Researcher: An isoleucine on a strand of the target sits amid several side chains of our nanobody. The target is a Prevotellaceae protein, the pilus formation protein N-terminal domain-containing protein, or possibly one domain of it.

Target sequence: MKRMNLSKWTISLLCVCFISLTSCDKTDFDAKERQEMKRKESEKKKQEEEKKKQEEEKKKKEEEEKKKQEEEKKKQEEEKKKKEEEEKKRREEEERKKTQLILDPSTLTLSPIEAKNVYIKNGTAPYEVNALDKKIALITLHNDRNFFVVTGGYSGETEIVVTDKNKKTAKITVKVKGQKLSALKFSKASVGLSVGQMEKVNIQSGAYPYKASAEDNNIVKVDVSDATITIKALKIGTTVINVSDRDGRKGRISVTVTK

Starting nanobody: QVQLVESGGGMVQPGGSLRLSCAASGFTFSDSVMSWVRRAPGKGPEWVSYINQKSTQILYADSVKGRFTISRDNAKNTLYLQMNSLKPEDTALYYCARIDTTERPRTYWGQGTQVTVSS

The predicted pose of the binder on its target:
């Protein structure tokens, strides 16, 4: 709706036509009309200025409100991100405490001086890594990479115990293979004795220390010292002496005792 | 190229002494675990001794403990084995071994030096 008060200007123009006959009326009419026109123009400028002020104030309020909303949104987003990060850390810590320490692999077979790695999973460094028999399993620990290296030493079997910062433990069984075993060799594979006689048999292969025992210790007495087996005949009969070495090599000596 | 060259072997009477050396090149010696391994006639390899990078872990096989001493000189890239009170059972080809204990472990061997203990 356009409300323009143009009718007030039109009425003022009509009075101007009669001023030429009377000088007093003409002068007064023109002065009043110019004064009213100036007053209306001044009121219109005031209204426009006030309207501009209200629009500018509204824009300022809208900008300020928009800035506050953006700041609040950023603050809420930052707080949400912080809460999510804290909850993620809390859940990860709880999971780590509840989960079992895992070694990969969980069993290991090595040749002598062969080395293989073992990874530590679900644990927290630093680790303690200890072999029950350090001569079978030799350990190099890499705490910064969560693994250790096992080097085979003596043939045999042992366990390695891993303990993390939180006292969680895991075990790995390590077997170090011996060389392919050949039968023990002797200076004599069979021995014939009379009751009361003594004979020595040398062990010509294998690895110290040796063990020797008779299957029937009523027939012979057996002792081993270094690589020499001493056999004493006790009773008429036949028996076998079983011999083994450090690495599990085996051999047999047949013994016959006569009168 | 990894090279391990053993020396110092020979013939000696029972009760004698020998000192083995292993000159190493082609790798960072001070970062490697080192070992002596021996092979007697007709037998497989027998681990003799082990020494870690900084000589803080030293192990010996029971058969040589108290008689043999392993050492290393990281400045000279050299591994040593002092062998005292030698026995005929110590007769073997003695190898220097480098054990690479990184994430992909591998063992390297020299050609060996012969030690013969006989009267």
């Amino acid at each position: 709706m356009k409300r323009m008060n143009l009718s007030k200007w039109t009425i003022s123009l009509l009075c101007v036509c009669f001023i030429s006959l009377t000088s007093c009326d003409k002068t007064d009419f023109d002065a009043k009309e110019r004064q009213e026109m100036k007053r209306k123009e001044s009121e219109k400028k005031k209204q426009e200025e006030e309207k501009k002020k209200q629009e500018e104030e509204k824009k300022k309020k809208e900008e300020e409100e928009k800035k506050k909303q953006e700041e609040e949104k950023k603050k809420q987003e930052e707080e949400k991100k912080k809460k999510e990060e804290e909850e993620k850390k809390r859940r990860e810590e709880e999971e780590r405490k509840k989960t079992q320490l895992i070694l990969d692999p969980s069993t290991l077979t090595l040749s002598p001086i062969e080395a293989k790695n073992v990874y530590i999973k679900n644990g927290t460094a630093p680790y303690e890594v200890n072999a029950l028999d350090k001569k079978i399993a030799l350990i190099t620990l890499h705490n910064d990479r969560n693994f250790f290296v096992v080097t085979g030493g003596y043939s045999g079997e042992t366990e390695i115990v891993v303990t993390d910062k939180n006292k969680k433990t895991a075990k790995i069984t390590v077997k170090v293979k011996g060389q392919k075993l050949s039968a023990l060799k002797f200076s004599k594979a069979s021995v014939g004795l009379s009751v009361g006689q003594m004979e020595k048999v040398n062990i010509q292969s294998g690895a110290y220390p040796y063990k020797a025992s008779a299957e029937d210790n009523n027939i012979v007495k057996v002792d081993v010292s270094d690589a020499t087996i001493t056999i004493k005949a006790l009773k008429i009969g036949t028996t076998v002496i079983n011999v083994s070495d450090r690495d599990g090599r085996k051999g047999r000596i047949s013994v016959t005792v006569t009168k | 190229q990894v090279q391990l060259v053993e020396s110092g072997g020979g013939m000696v009477q029972p009760g004698g002494s020998l000192r083995l050396s292993c000159a190493a090149s082609g790798f960072t010696f001070s970062d490697s675990v080192m070992s002596w391994v021996r092979r007697a006639p007709g037998k497989g390899p027998e681990w003799v001794s082990y020494i870690n990078q900084k000589s803080t872990q030293i192990l010996y096989a029971d058969s040589v403990k108290g008689r043999f001493t392993i050492s290393r000189d990281n400045a000279k890239n050299t591994l040593y084995l002092q062998m005292n009170s030698l026995k005929p059972e110590d007769t073997a080809l003695y190898y220097c071994a480098r054990i690479d204990t990184t994430e992909r472990p591998r063992t390297y061997w020299g050609q060996g030096t012969q030690v013969t203990v006989s009267s």

Modeller: That is target I113, which meets binder V37, I99, T107 and W109. Numbering is sequential along each chain, not an antibody scheme. All structures and binding effects here are computed, with no experimental test.

Researcher: What does T101P do in the binder's CDR3 loop?

Modeller: It ranks lower than the start. Threonine rests on target T140 and V149, with a backbone hydrogen bond to H142. Proline yields no reliable pose, perhaps because its ring constrains the backbone and removes the amide hydrogen.

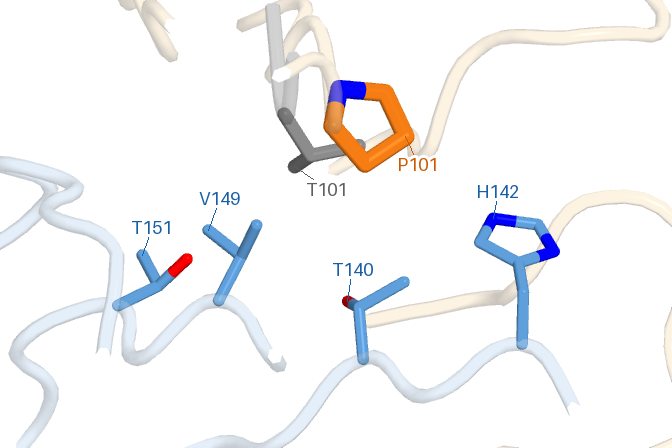
T101P near target T140, H142, V149 and T151, with the old side chain gray, the new orange and target residues blue. Dashes in these pictures mark polar contacts in a single prediction; the discussion ignores those that don't recur across predictions.

Researcher: And I99H, in the same loop?

Modeller: Predicted affinity is lower. Isoleucine lies against target I113 and T151, a largely nonpolar patch that may suit polar histidine poorly. The variant's placement is uncertain.

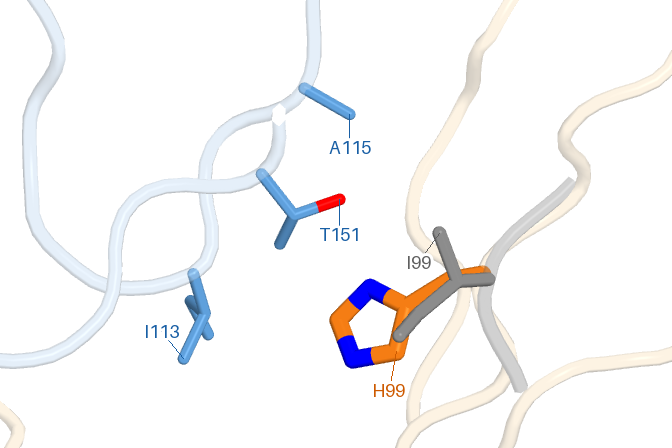
I99H beside target I113, A115 and T151.

Researcher: What about I99L?

Modeller: It is far inferior by the score, with no dependable pose. Leucine is also hydrophobic, so the fit against target I113 and T151 probably depends on isoleucine's branching.

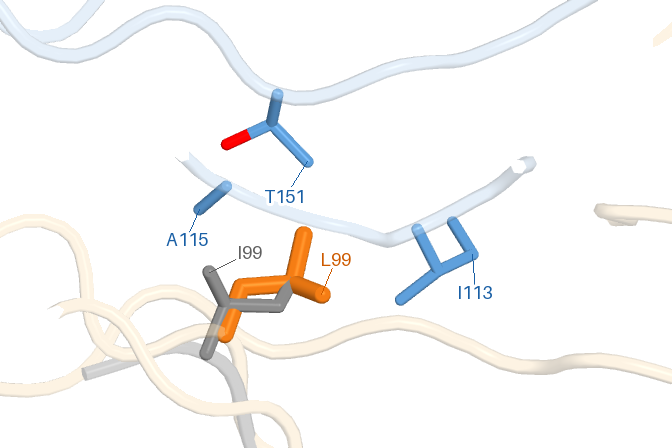
I99L laid onto the earlier pose, with target I113, A115 and T151.

Researcher: How does R104H in CDR3 fare?

Modeller: It ranks about level, so the start remains the current lead. Arginine has no steady partner, and histidine only grazes target Y119.

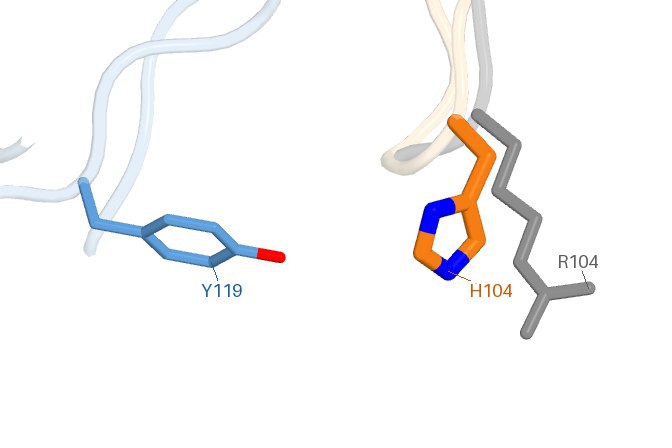
R104H with target Y119.

Researcher: And its neighbour, P105L?

Modeller: Predicted affinity is higher, making this the current lead. Leucine keeps proline's contacts with target A115, K116 and V149 and adds N117. The pose shifts: binder L59 reaches target K135 and binder Y60 makes a backbone hydrogen bond to target Y154, while losses include binder D62's salt bridge. The gain may reflect this wider rearrangement.

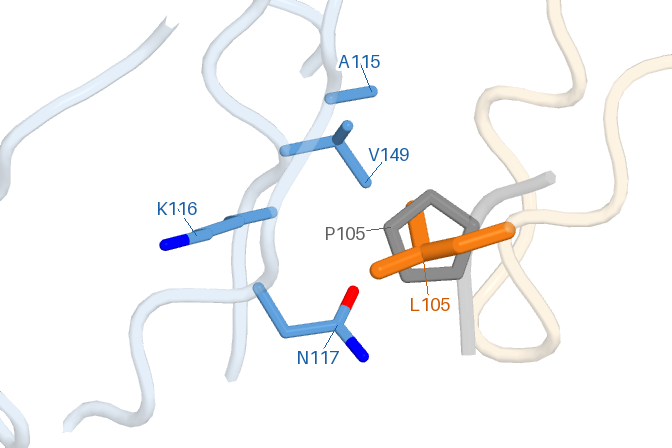
P105L among target A115, K116, N117 and V149.

Researcher: What about Y50L in CDR2 together with T102V in CDR3?

Modeller: The pair is superior by the score and carries forward. Tyrosine contacts target I113 and L138; in a shifted pose, the smaller leucine meets I113 and T151, plausibly a snug nonpolar fit. Position 102 stays marginal, and binder E103 loses its hydrogen bonds to target N117 and Y119. Neither mutation can take sole credit.

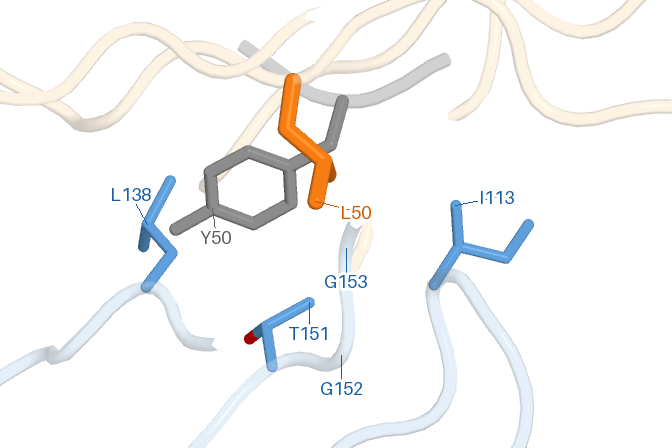
Y50L with target I113, L138, T151, G152 and G153.

Researcher: What happens with I51P in CDR2?

Modeller: It ranks far lower. Proline presses on target L138, which isoleucine only brushes, but the pose moves and binder Q57 and L59 lose that same residue. Proline may distort the backbone supporting them.

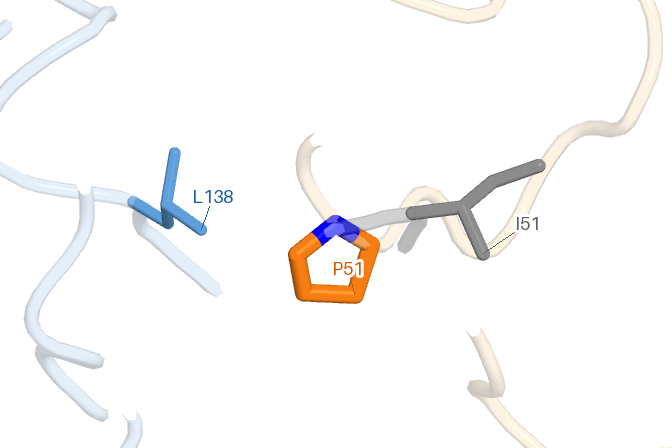
I51P beside target L138.

Researcher: And L105P, restoring the original residue?

Modeller: It ranks higher and becomes the current lead. Proline adds target A115 to leucine's present contacts with K116, N117 and V149. Binder E103 regains target Y119 and forms a salt bridge with R145, though binder I99 leaves target I113. The preference at 105 apparently depends on the residues at 50 and 102.

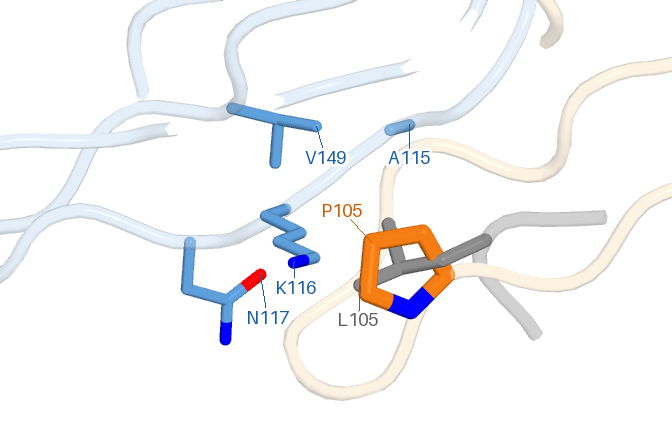
L105P among target A115, K116, N117 and V149.

Researcher: What does V102S do?

Modeller: Predicted affinity is essentially unchanged, and valine stays. Both side chains merely skim target F147 and V149, which may explain the tolerance for a hydroxyl.

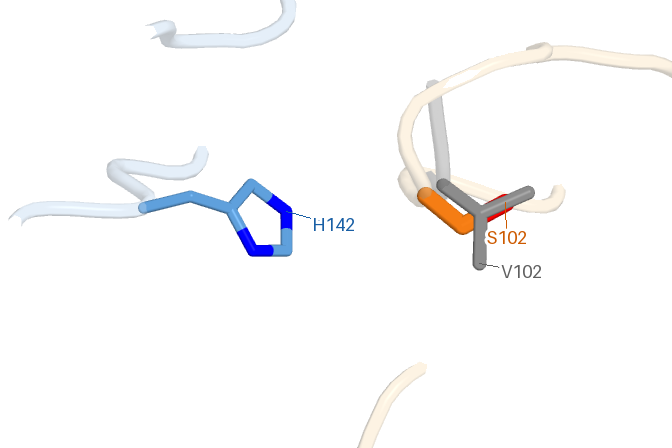
V102S with target H142.

Researcher: How about L50W?

Modeller: Predicted affinity is much lower, and no convincing pose emerges. Tryptophan is probably too bulky for the space leucine fills against target I113 and T151.

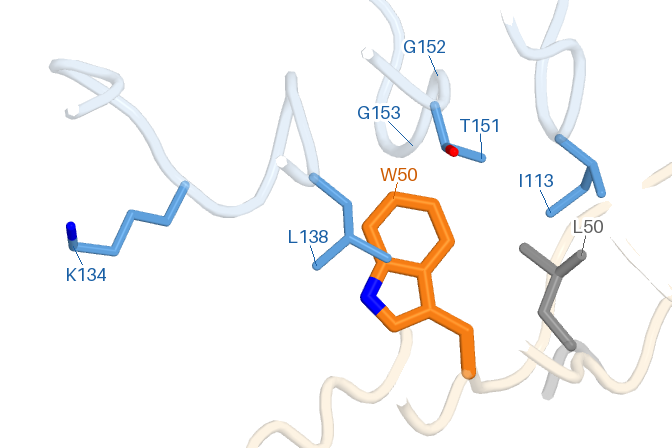
L50W with target I113, K134, L138, T151, G152 and G153.

Researcher: And E103W in CDR3?

Modeller: It is comparable by the score, so glutamate stays. Tryptophan keeps the backbone hydrogen bond to target N117, gives up Y119 and F147, and trades the R145 salt bridge for packing. An aromatic ring against arginine may offset those losses.

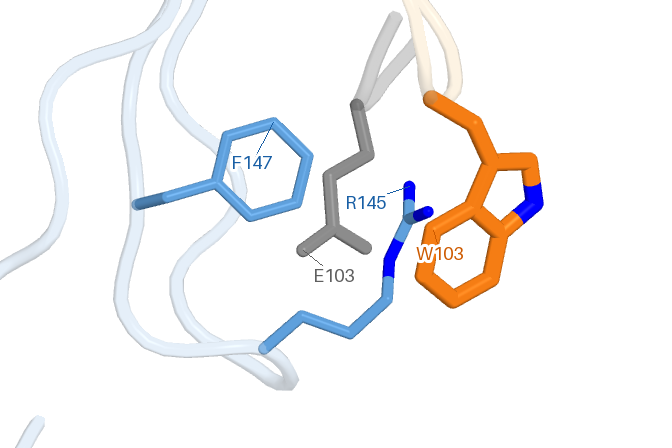
E103W with target R145 and F147, the old binder laid onto the new pose.

Researcher: What about Q53E in CDR2?

Modeller: The ranking hardly moves, and the mutation is not kept. Either residue makes only glancing contact with target T140, so the added charge has no evident partner.

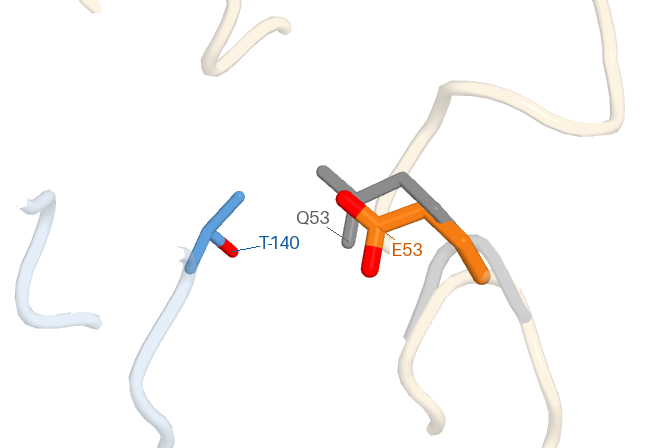
Q53E beside target T140.

Researcher: What does S35W do in CDR1?

Modeller: This design ranks far lower. Serine sits just within reach of target I113, whereas the tryptophan variant cannot be placed reliably. There is probably no room for the rings.

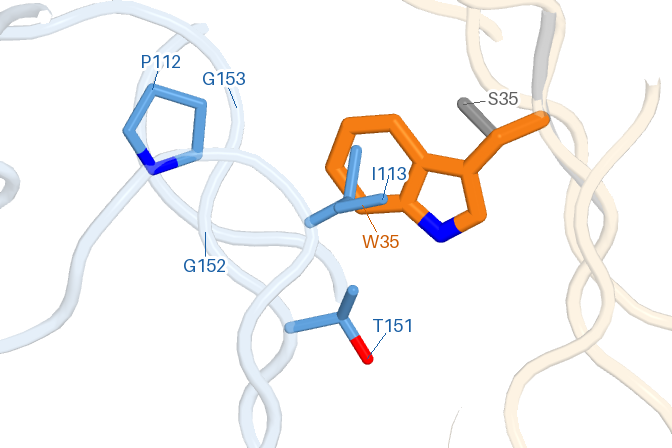
S35W laid onto the earlier pose, with target P112, I113, T151, G152 and G153.

Researcher: And nearby V33A?

Modeller: It is inferior by the score. Valine leans on target L138, which alanine seems too short to reach. Contacts reshuffle elsewhere, with binder N52 also losing L138 and binder L50 picking it up.

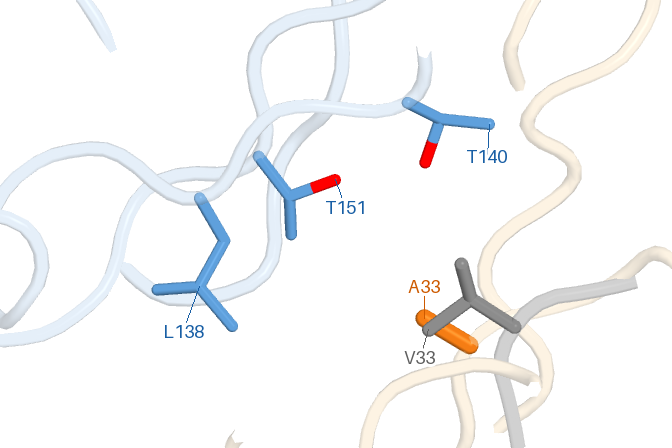
V33A with target L138, T140 and T151.

Researcher: How does N52L in CDR2 fare combined with I99H?

Modeller: Predicted affinity is far lower. Position 52 keeps its contact with target L138. Histidine trades target T151 for packing on I113 and a hydrogen bond to its backbone, but the pose shifts and binder V33, V37 and W47 lose contacts. The earlier I99H result makes histidine a suspect, though the mutations are not separated here.

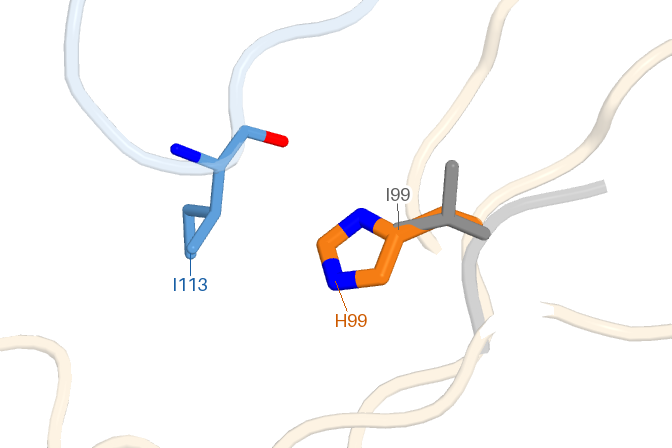
I99H with target I113, the old binder laid onto the new pose.

Researcher: What about P105M?

Modeller: It ranks lower. Methionine retains target A115, N117 and V149 but loses K116, and binder E103 lets go of target Y119. In this background, proline's rigidity may position the loop better than either methionine or leucine.

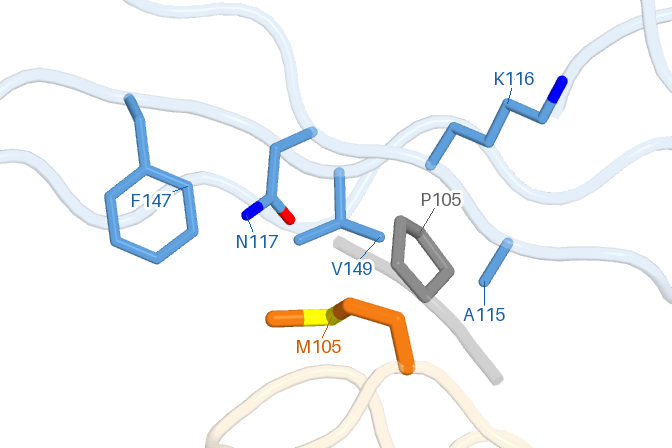
P105M among target A115, K116, N117, F147 and V149.

Researcher: And T101V?

Modeller: It is superior by the score and becomes the current lead. Valine preserves the packing on target T140 and V149 and the backbone bond to H142. Swapping a hydroxyl for a methyl may suit this patch while leaving the backbone freer than proline does. Binder V102 gains a backbone bond to target R145, but that also appears in designs that rank no higher, so contacts alone do not explain the gain.

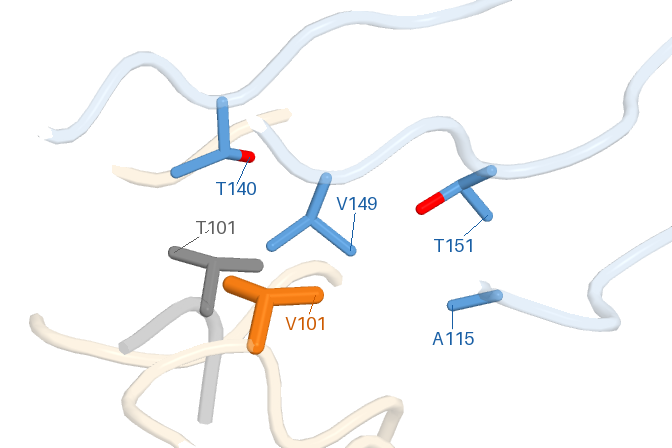
T101V with target A115, T140, V149 and T151.

Researcher: Which design is best overall?

Modeller: The one carrying Y50L, T101V and T102V. It ranks far higher than the start, with a confidently predicted interface.

Final nanobody: QVQLVESGGGMVQPGGSLRLSCAASGFTFSDSVMSWVRRAPGKGPEWVSLINQKSTQILYADSVKGRFTISRDNAKNTLYLQMNSLKPEDTALYYCARIDVVERPRTYWGQGTQVTVSS

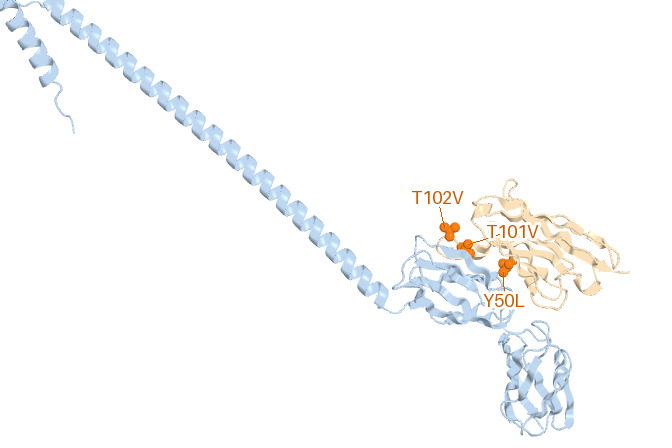
The final complex, target pale blue and binder pale orange, with side chains that differ from the start as orange spheres.

Researcher: What does this target want from a binder?

Modeller: The predictions favor closely fitted nonpolar side chains across its strands. Binder V37, W47, L50 and W109 surround target I113, while binder V33, N52, Q57 and L59 cover target L138. Valine is preferred to alanine at 33, and leucine to tryptophan at 50.

In CDR3, they favor isoleucine at 99 against target T151, valine at 101 against target T140 and V149, and, once L50 and V102 are present, proline at 105. Backbone hydrogen bonds tie this loop to target N117, H142 and R145. Binder positions 53, 102, 103 and 104 tolerate the single mutations tried.

The predictions disfavor tryptophan at 35 or 50, proline at 51 or 101, methionine at 105, and histidine or even leucine at 99.